Interviewer: Which surface of the target does the binder cover?

Designer: A strand and the neighbouring helix of small ubiquitin-related modifier (SUMO) from Lophotrochozoa, where nonpolar side chains lie among lysines and an arginine.

Interviewer: Here is the target: MTDKETKDVKPNTDHVNLRVSNQDGSSVTFKIKKHASLKKLMNAYCAREGIDMNAVKFRFDGVPLNPEDTAADLNMEDDDTIDVFQNQTGGGLVEAC

And the starting binder, a 63-residue helical minibinder: ESEDDESMKFTSLLLEIFDELDDKQEDIFISYVREYRKQNGATEEEMKEFIKKAKKKVIELSS

The two are predicted to dock like this:
């Protein structure tokens, strides 16, 4: 009676669920190994969305992500969100956001 | 409830592929998927089948 929820599942310390959210408000959830490089997540997101990785930037907590970082390096937790932004090219064609 | 399985299956498949491939293979794989998605306007089911084929092709080219 002390625990209302079943805990028959091992703690998932090997993996983390990360949400990748773009500026349009859509998001995709990835389950990755904490020790895997975030490049794999970036590649998977770009492949899923059909975009070029050079066309976007990824940020966590407002800080640019390095492809060689891992979730463990940045102490990411389940359901943390990574933000994706379009690269701003030097063209003056974009009037506003 | 199979809907969660489908979403997790697709993203897990992508990550599994990238875990098996080295950097060069990953670049080639990504190029295949991106070109396929741009040219064909494929559904998610077609994408799942394509990425399985693309993985095998990339591995064969590198073997």
């Amino acid at each position: 009676m002390t625990d209302k929820e079943t805990k028959d599942v091992k703690p998932n310390t090997d993996h983390v669920n990360l949400r990748v959210s773009n500026q349009d408000g859509s998001s995709v959830t990835f389950k990755i190994k904490k020790h895997a490089s975030l490049k794999k997540l970036m590649n998977a997101y770009c492949a899923r969305e059909g975009i070029d990785m050079n066309a976007v930037k990824f940020r966590f907590d407002g800080v640019p992500l390095n492809p060689e970082d891992t979730a463990a390096d940045l102490n990411m937790e389940d359901d943390d969100t990574i933000d994706v932004f379009q690269n701003q090219t030097g063209g003056g064609l974009v009037e506003a956001c | 409830e199979s809907e969660d399985d489908e979403s997790m299956k697709f993203t897990s498949l992508l990550l599994e592929i990238f875990d098996e491939l080295d950097d060069k293979q990953e670049d080639i794989f990504i190029s295949y998927v991106r070109e396929y998605r741009k040219q064909n306007g494929a559904t998610e089911e077609e994408m799942k089948e394509f990425i399985k084929k693309a993985k095998k092709k990339v591995i064969e080219l590198s073997s």

How should we read the results?

Designer: Every structure and binding effect here is computed, and only experiments could confirm them. Each round is compared with the running best.

Interviewer: We begin with D19Y/R34M. Binder D19 grazes target K40, while R34 lies against target G50 and forms a salt bridge with D52.

Designer: The pair is expected to enhance affinity and is carried forward. Y19 packs against target I32, K33, A36 and K40 and hydrogen-bonds to the K33 backbone. M34 gives up the salt bridge but meets target G50 and I51. Both plausibly bury more nonpolar surface.

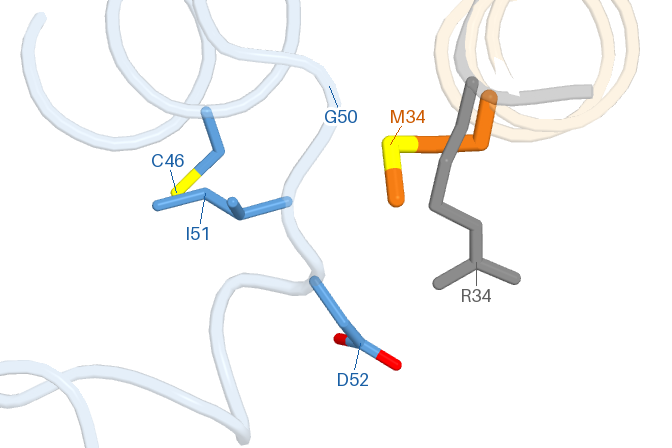
R34M beside target C46, G50, I51 and D52, with the old side chain gray, the new one orange and target residues blue. Dashes in these pictures mark polar contacts in a single prediction; the text goes by what most predictions agree on, which may be fewer bonds.

Interviewer: What about F18L/R37K/K38R? Binder F18 touches target K40, N43 and A44, R37 hydrogen-bonds to the target's R48 backbone, and K38 has no steady partner.

Designer: The predicted effect is positive, so all three stay. L18 retains target K40 and A44, K37 lies along R48, E49 and G50, and R38 reaches G50. The binder may fit the end of the target helix better.

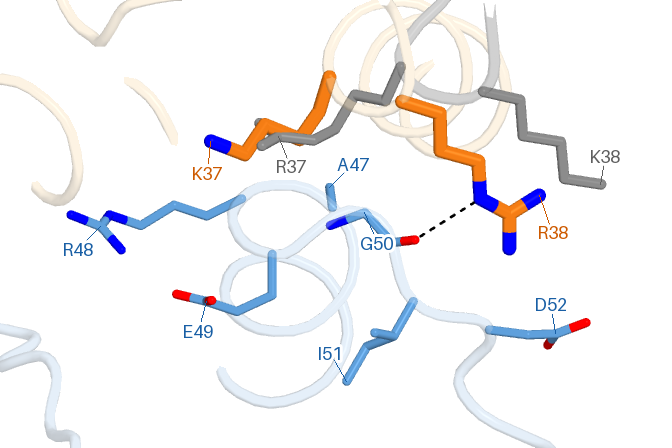
R37K and K38R with the target stretch from A47 to D52.

Interviewer: Next is L13A/L15M/E44D. Binder L13 makes no lasting contact, L15 sits against target F30, I32 and K40, and E44 pairs with target R48.

Designer: This is expected to help and becomes the running best. M15 trades target I32 for L41, D44 keeps the salt bridge, and A13 stays off the interface. Flexible methionine may suit the groove between strand and helix, though its share of the gain is unknown.

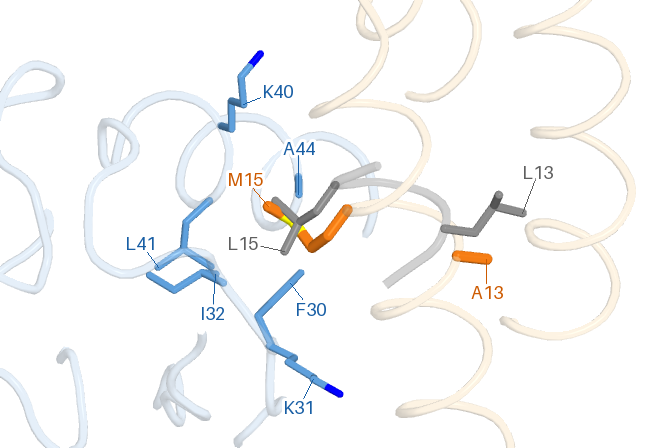
L15M and L13A, with target F30, I32, K40 and L41.

Interviewer: And T11I/L18V? Binder T11 hydrogen-bonds to the target's T29 backbone and touches F30; L18 rests on target K40 and A44.

Designer: Predicted affinity is about unchanged, and the running best stands. I11 loses the hydrogen bond but adds target V28 and R48, while the shorter V18 keeps only K40. Gains and losses may cancel.

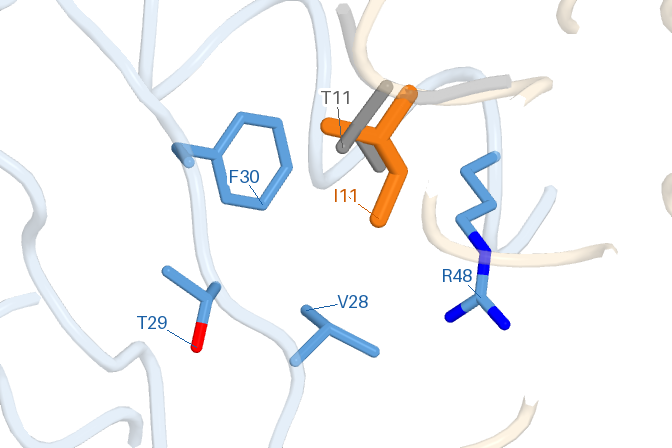
T11I beside target V28, T29, F30 and R48.

Interviewer: Then Y19E/K37W. Binder Y19 covers target I32, K33, A36 and K40, and K37 runs along target R48 to G50.

Designer: The predicted effect is strongly negative. E19 retains only target K33, and W37 touches G50 and the A47 backbone but leaves R48 and E49. Losing the ring's packing probably costs, as may losing lysine's charge near target E49.

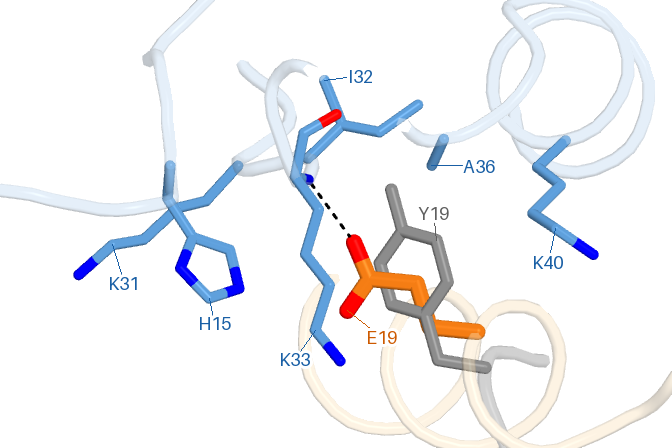
Y19E with target I32, K33, A36 and K40.

Interviewer: How does F10E/M15L/Y19F fare? Binder F10 leans on target R48, M15 meets target F30, K40 and L41, and Y19 hydrogen-bonds to the target's K33 backbone.

Designer: It is expected to reduce affinity, even though E10 gains a salt bridge with target R48. L15 exchanges target L41 for I32 and A44, and F19 loses K33. The missing tyrosine hydroxyl may matter, but the other substitutions could too.

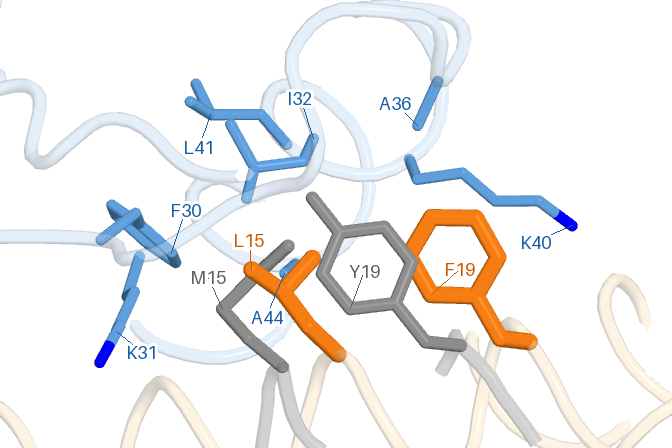
M15L and Y19F near target F30, I32, A36, K40 and L41.

Interviewer: Consider D27Q/V33F. Binder D27 only brushes target K39, and V33 sits on target A47.

Designer: These are expected to hurt. Q27 has no stable partner. F33 adds target R48, but binder M34 loses target C46 and I51, so the larger ring may push the neighbouring packing apart.

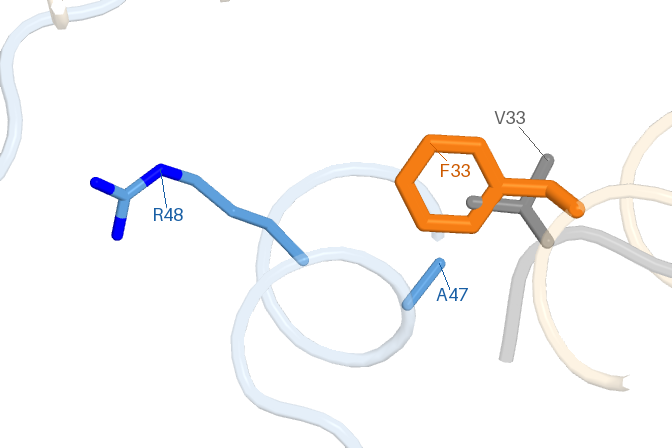
V33F beside target A47 and R48.

Interviewer: What of I30E/V33I/D44H? Binder I30 touches target N43 and A47, V33 also meets A47, and D44 pairs with target R48.

Designer: They are expected to reduce affinity sharply. I33 keeps target A47, but H44 loses the salt bridge. E30 hydrogen-bonds to the target's M53 backbone while bringing its negative charge close to D52. That repulsion and the lost pairing probably both contribute.

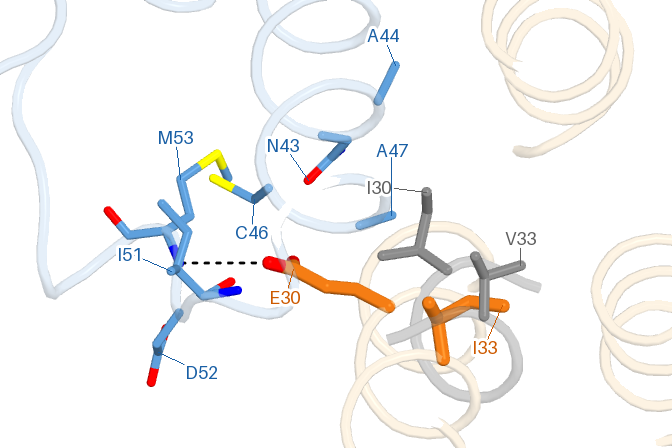
I30E and V33I with target N43, A47, D52 and M53.

Interviewer: Now M8D/F10W. Binder M8 rests on target T29, and F10 on target R48.

Designer: Here the predicted effect is negative. W10 still meets target R48, but D8 leaves T29, and binder T11 loses its hydrogen bond there. The hold on the strand seems to loosen.

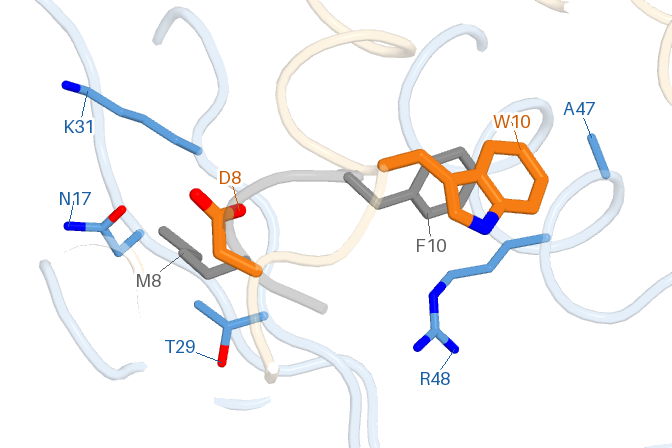
F10W and M8D near target N17, T29, K31 and R48.

Interviewer: Take F10E/L18Y/Y19D. Binder F10 touches target R48, L18 target K40 and A44, and Y19 the patch around target I32.

Designer: That set is expected to hurt badly. No reliable bound arrangement emerges, so contacts cannot explain it. Removing two rings while enlarging position 18 might disrupt the fit.

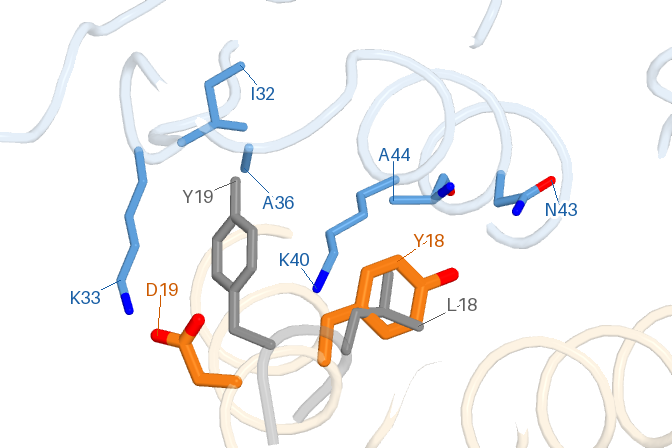
L18Y and Y19D with target I32, K33, K40 and A44.

Interviewer: And L18E/M34T/K37Y? Binder L18 lies on target K40 and A44, M34 spans target C46, A47 and G50 to D52, and K37 follows target R48 to G50.

Designer: The predicted effect is severely negative, and the binder's placement is again uncertain. Charging position 18 and shortening position 34 could remove nonpolar packing, but that is chemical reasoning alone.

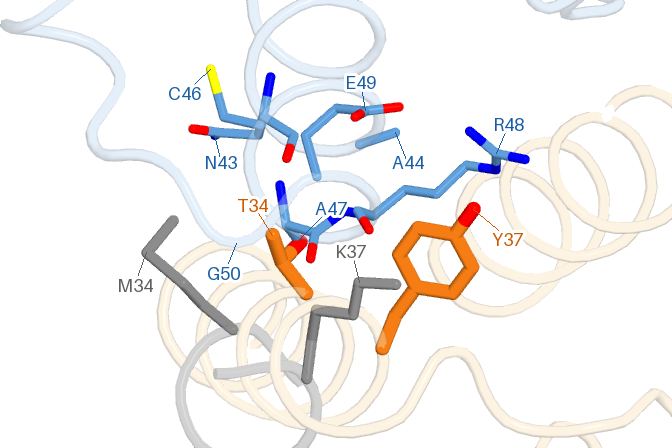
M34T and K37Y, with the variant laid onto the earlier design's pose, near target C46 to G50.

Interviewer: What happens with L14Y/M15P/Y19D? Binder L14 meets target A44, M15 occupies the groove beside target F30, and Y19 covers target I32.

Designer: Affinity is expected to fall steeply, with no trustworthy model of the complex. Proline lacks the backbone NH that a helix needs, making it one suspect alongside the lost ring and the bulkier position 14.

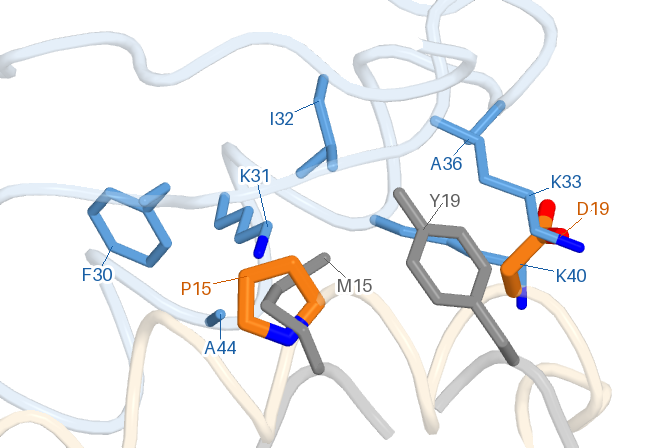
Y19D and M15P beside target F30, I32, K33 and K40.

Interviewer: Next, M15T/Y19K. Binder M15 and Y19 together cover target F30, I32, K33, A36, K40 and L41.

Designer: This pair is expected to hurt greatly. T15 only skims target F30 and A44, and K19 finds no steady partner. Threonine is probably too short for the groove, and lysine ill suited to a patch flanked by lysines.

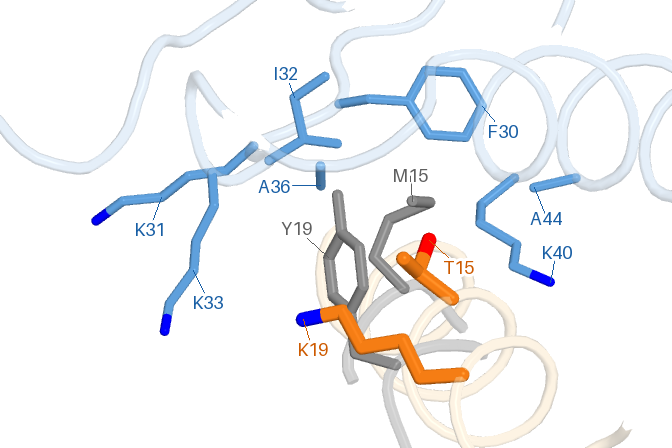
M15T and Y19K with target F30, I32, K33, K40 and A44.

Interviewer: How about Y19D/M47N? Binder Y19 packs between target K33 and K40, while binder M47 lightly touches target A47 and R48.

Designer: The predicted effect is large and negative. D19 forms a salt bridge with target K33 but loses the packing, and N47 loses touch. Charge pairing apparently cannot replace the ring, although position 47 might also affect the binder's own fold.

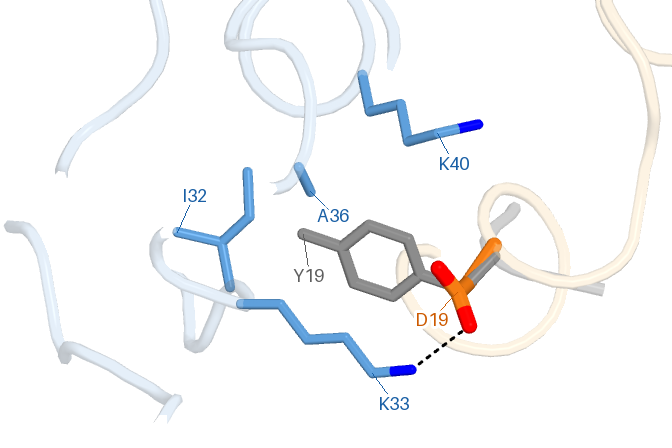
Y19D beside target I32, K33, A36 and K40.

Interviewer: Then L21R/E26Q. Binder L21 grazes target K40; E26 forms a salt bridge with it and hydrogen-bonds to target N43.

Designer: They are expected to reduce affinity substantially. R21 makes no lasting contact, Q26 offers only a hydrogen bond to target K40, and binder L18 loses its backbone hydrogen bond there. That lysine likely prefers a negative partner, and the added arginine may repel it.

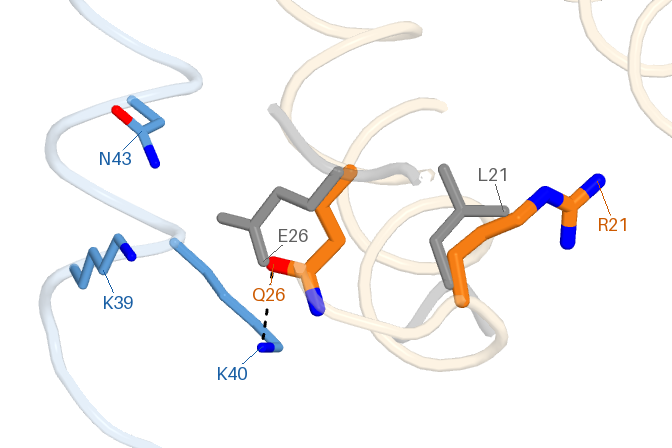
E26Q and L21R near target K39, K40 and N43.

Interviewer: What about M8I/T11I/D44Q? Binder M8 and T11 hold target T29, and D44 pairs with target R48.

Designer: These are expected to hurt. I8 leaves target T29, I11 packs against V28, F30 and R48, and Q44 hardly reaches R48. Since T11I also appeared in a neutral round, suspicion leans toward the other two.

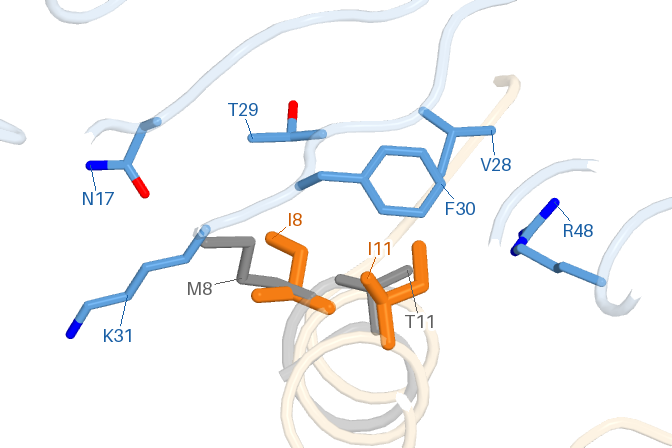
T11I and M8I with target V28, T29, F30 and R48.

Interviewer: And D27E/I30P? Binder D27 brushes target K39, and I30 rests on target N43 and A47.

Designer: The predicted effect is heavily negative. E27 grazes target N43, and P30 touches N43, C46 and A47, but binder M34 loses the latter two. Proline may distort the binder's second helix.

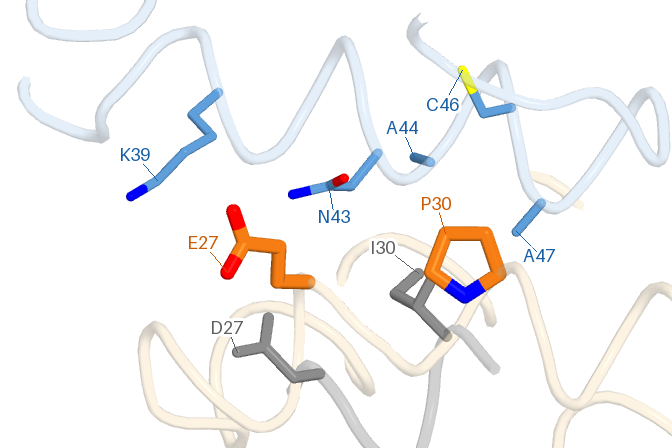
I30P and D27E beside target K39, N43, C46 and A47.

Interviewer: Now E1S/E20S. Neither binder glutamate has a steady contact with the target.

Designer: The pair is expected to enhance affinity and is kept. Neither serine makes a steady contact either, so the interface does not explain the gain.

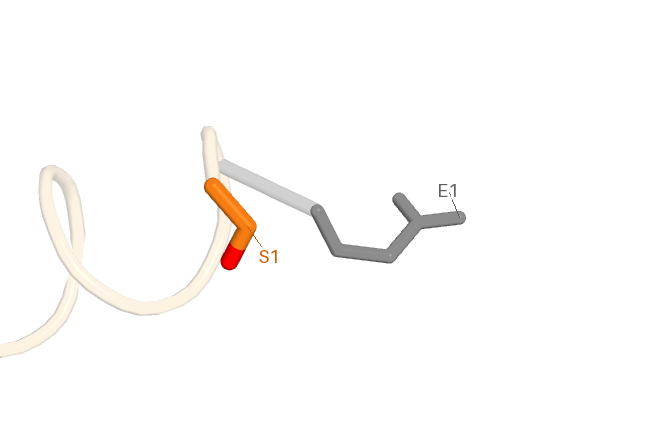
E1S, with the old binder laid onto the new pose and no target residue close enough to draw.

Interviewer: Which design comes out best overall?

Designer: That last one, which carries D19Y/R34M, F18L/R37K/K38R, L13A/L15M/E44D and E1S/E20S. It is predicted to bind far better than the start, with a confidently modelled interface.

Its sequence is: SSEDDESMKFTSALMEILYSLDDKQEDIFISYVMEYKRQNGATDEEMKEFIKKAKKKVIELSS

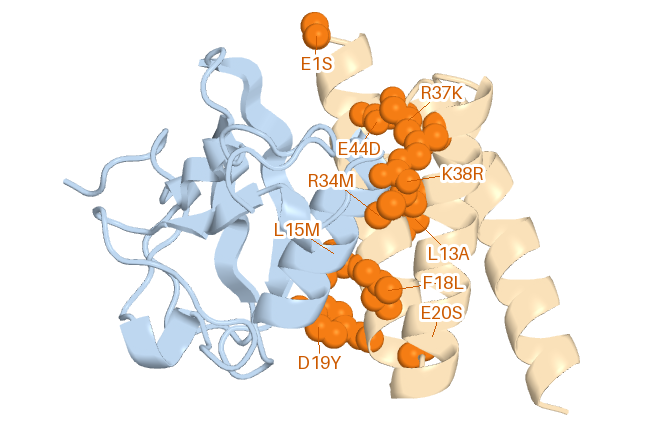
The final complex, with the target pale blue, the binder pale orange and side chains that differ from the start as orange spheres.

Interviewer: So what does this target want from a binder?

Designer: Substitutions always came in groups, so individual preferences are inferences. The predictions favor nonpolar packing between strand and helix: binder M15 against target F30 and L41, L18 against K40 and A44, and Y19 covering I32 while hydrogen-bonding to the K33 backbone. Binder M8 and T11 hold the strand at target T29.

Along the target helix, they favor compact nonpolar residues at binder positions 30 and 33, methionine at 34, and long basic side chains at 37 and 38. Acidic binder residues at 26 and 44 complement target K40 and R48.

They disfavor proline within the binding helices, charged replacements at binder positions 18, 19 and 30, extra bulk at 33, and neutralizing the acids at 26 and 44. A new salt bridge appears to be a poor trade for well-fitted nonpolar packing here.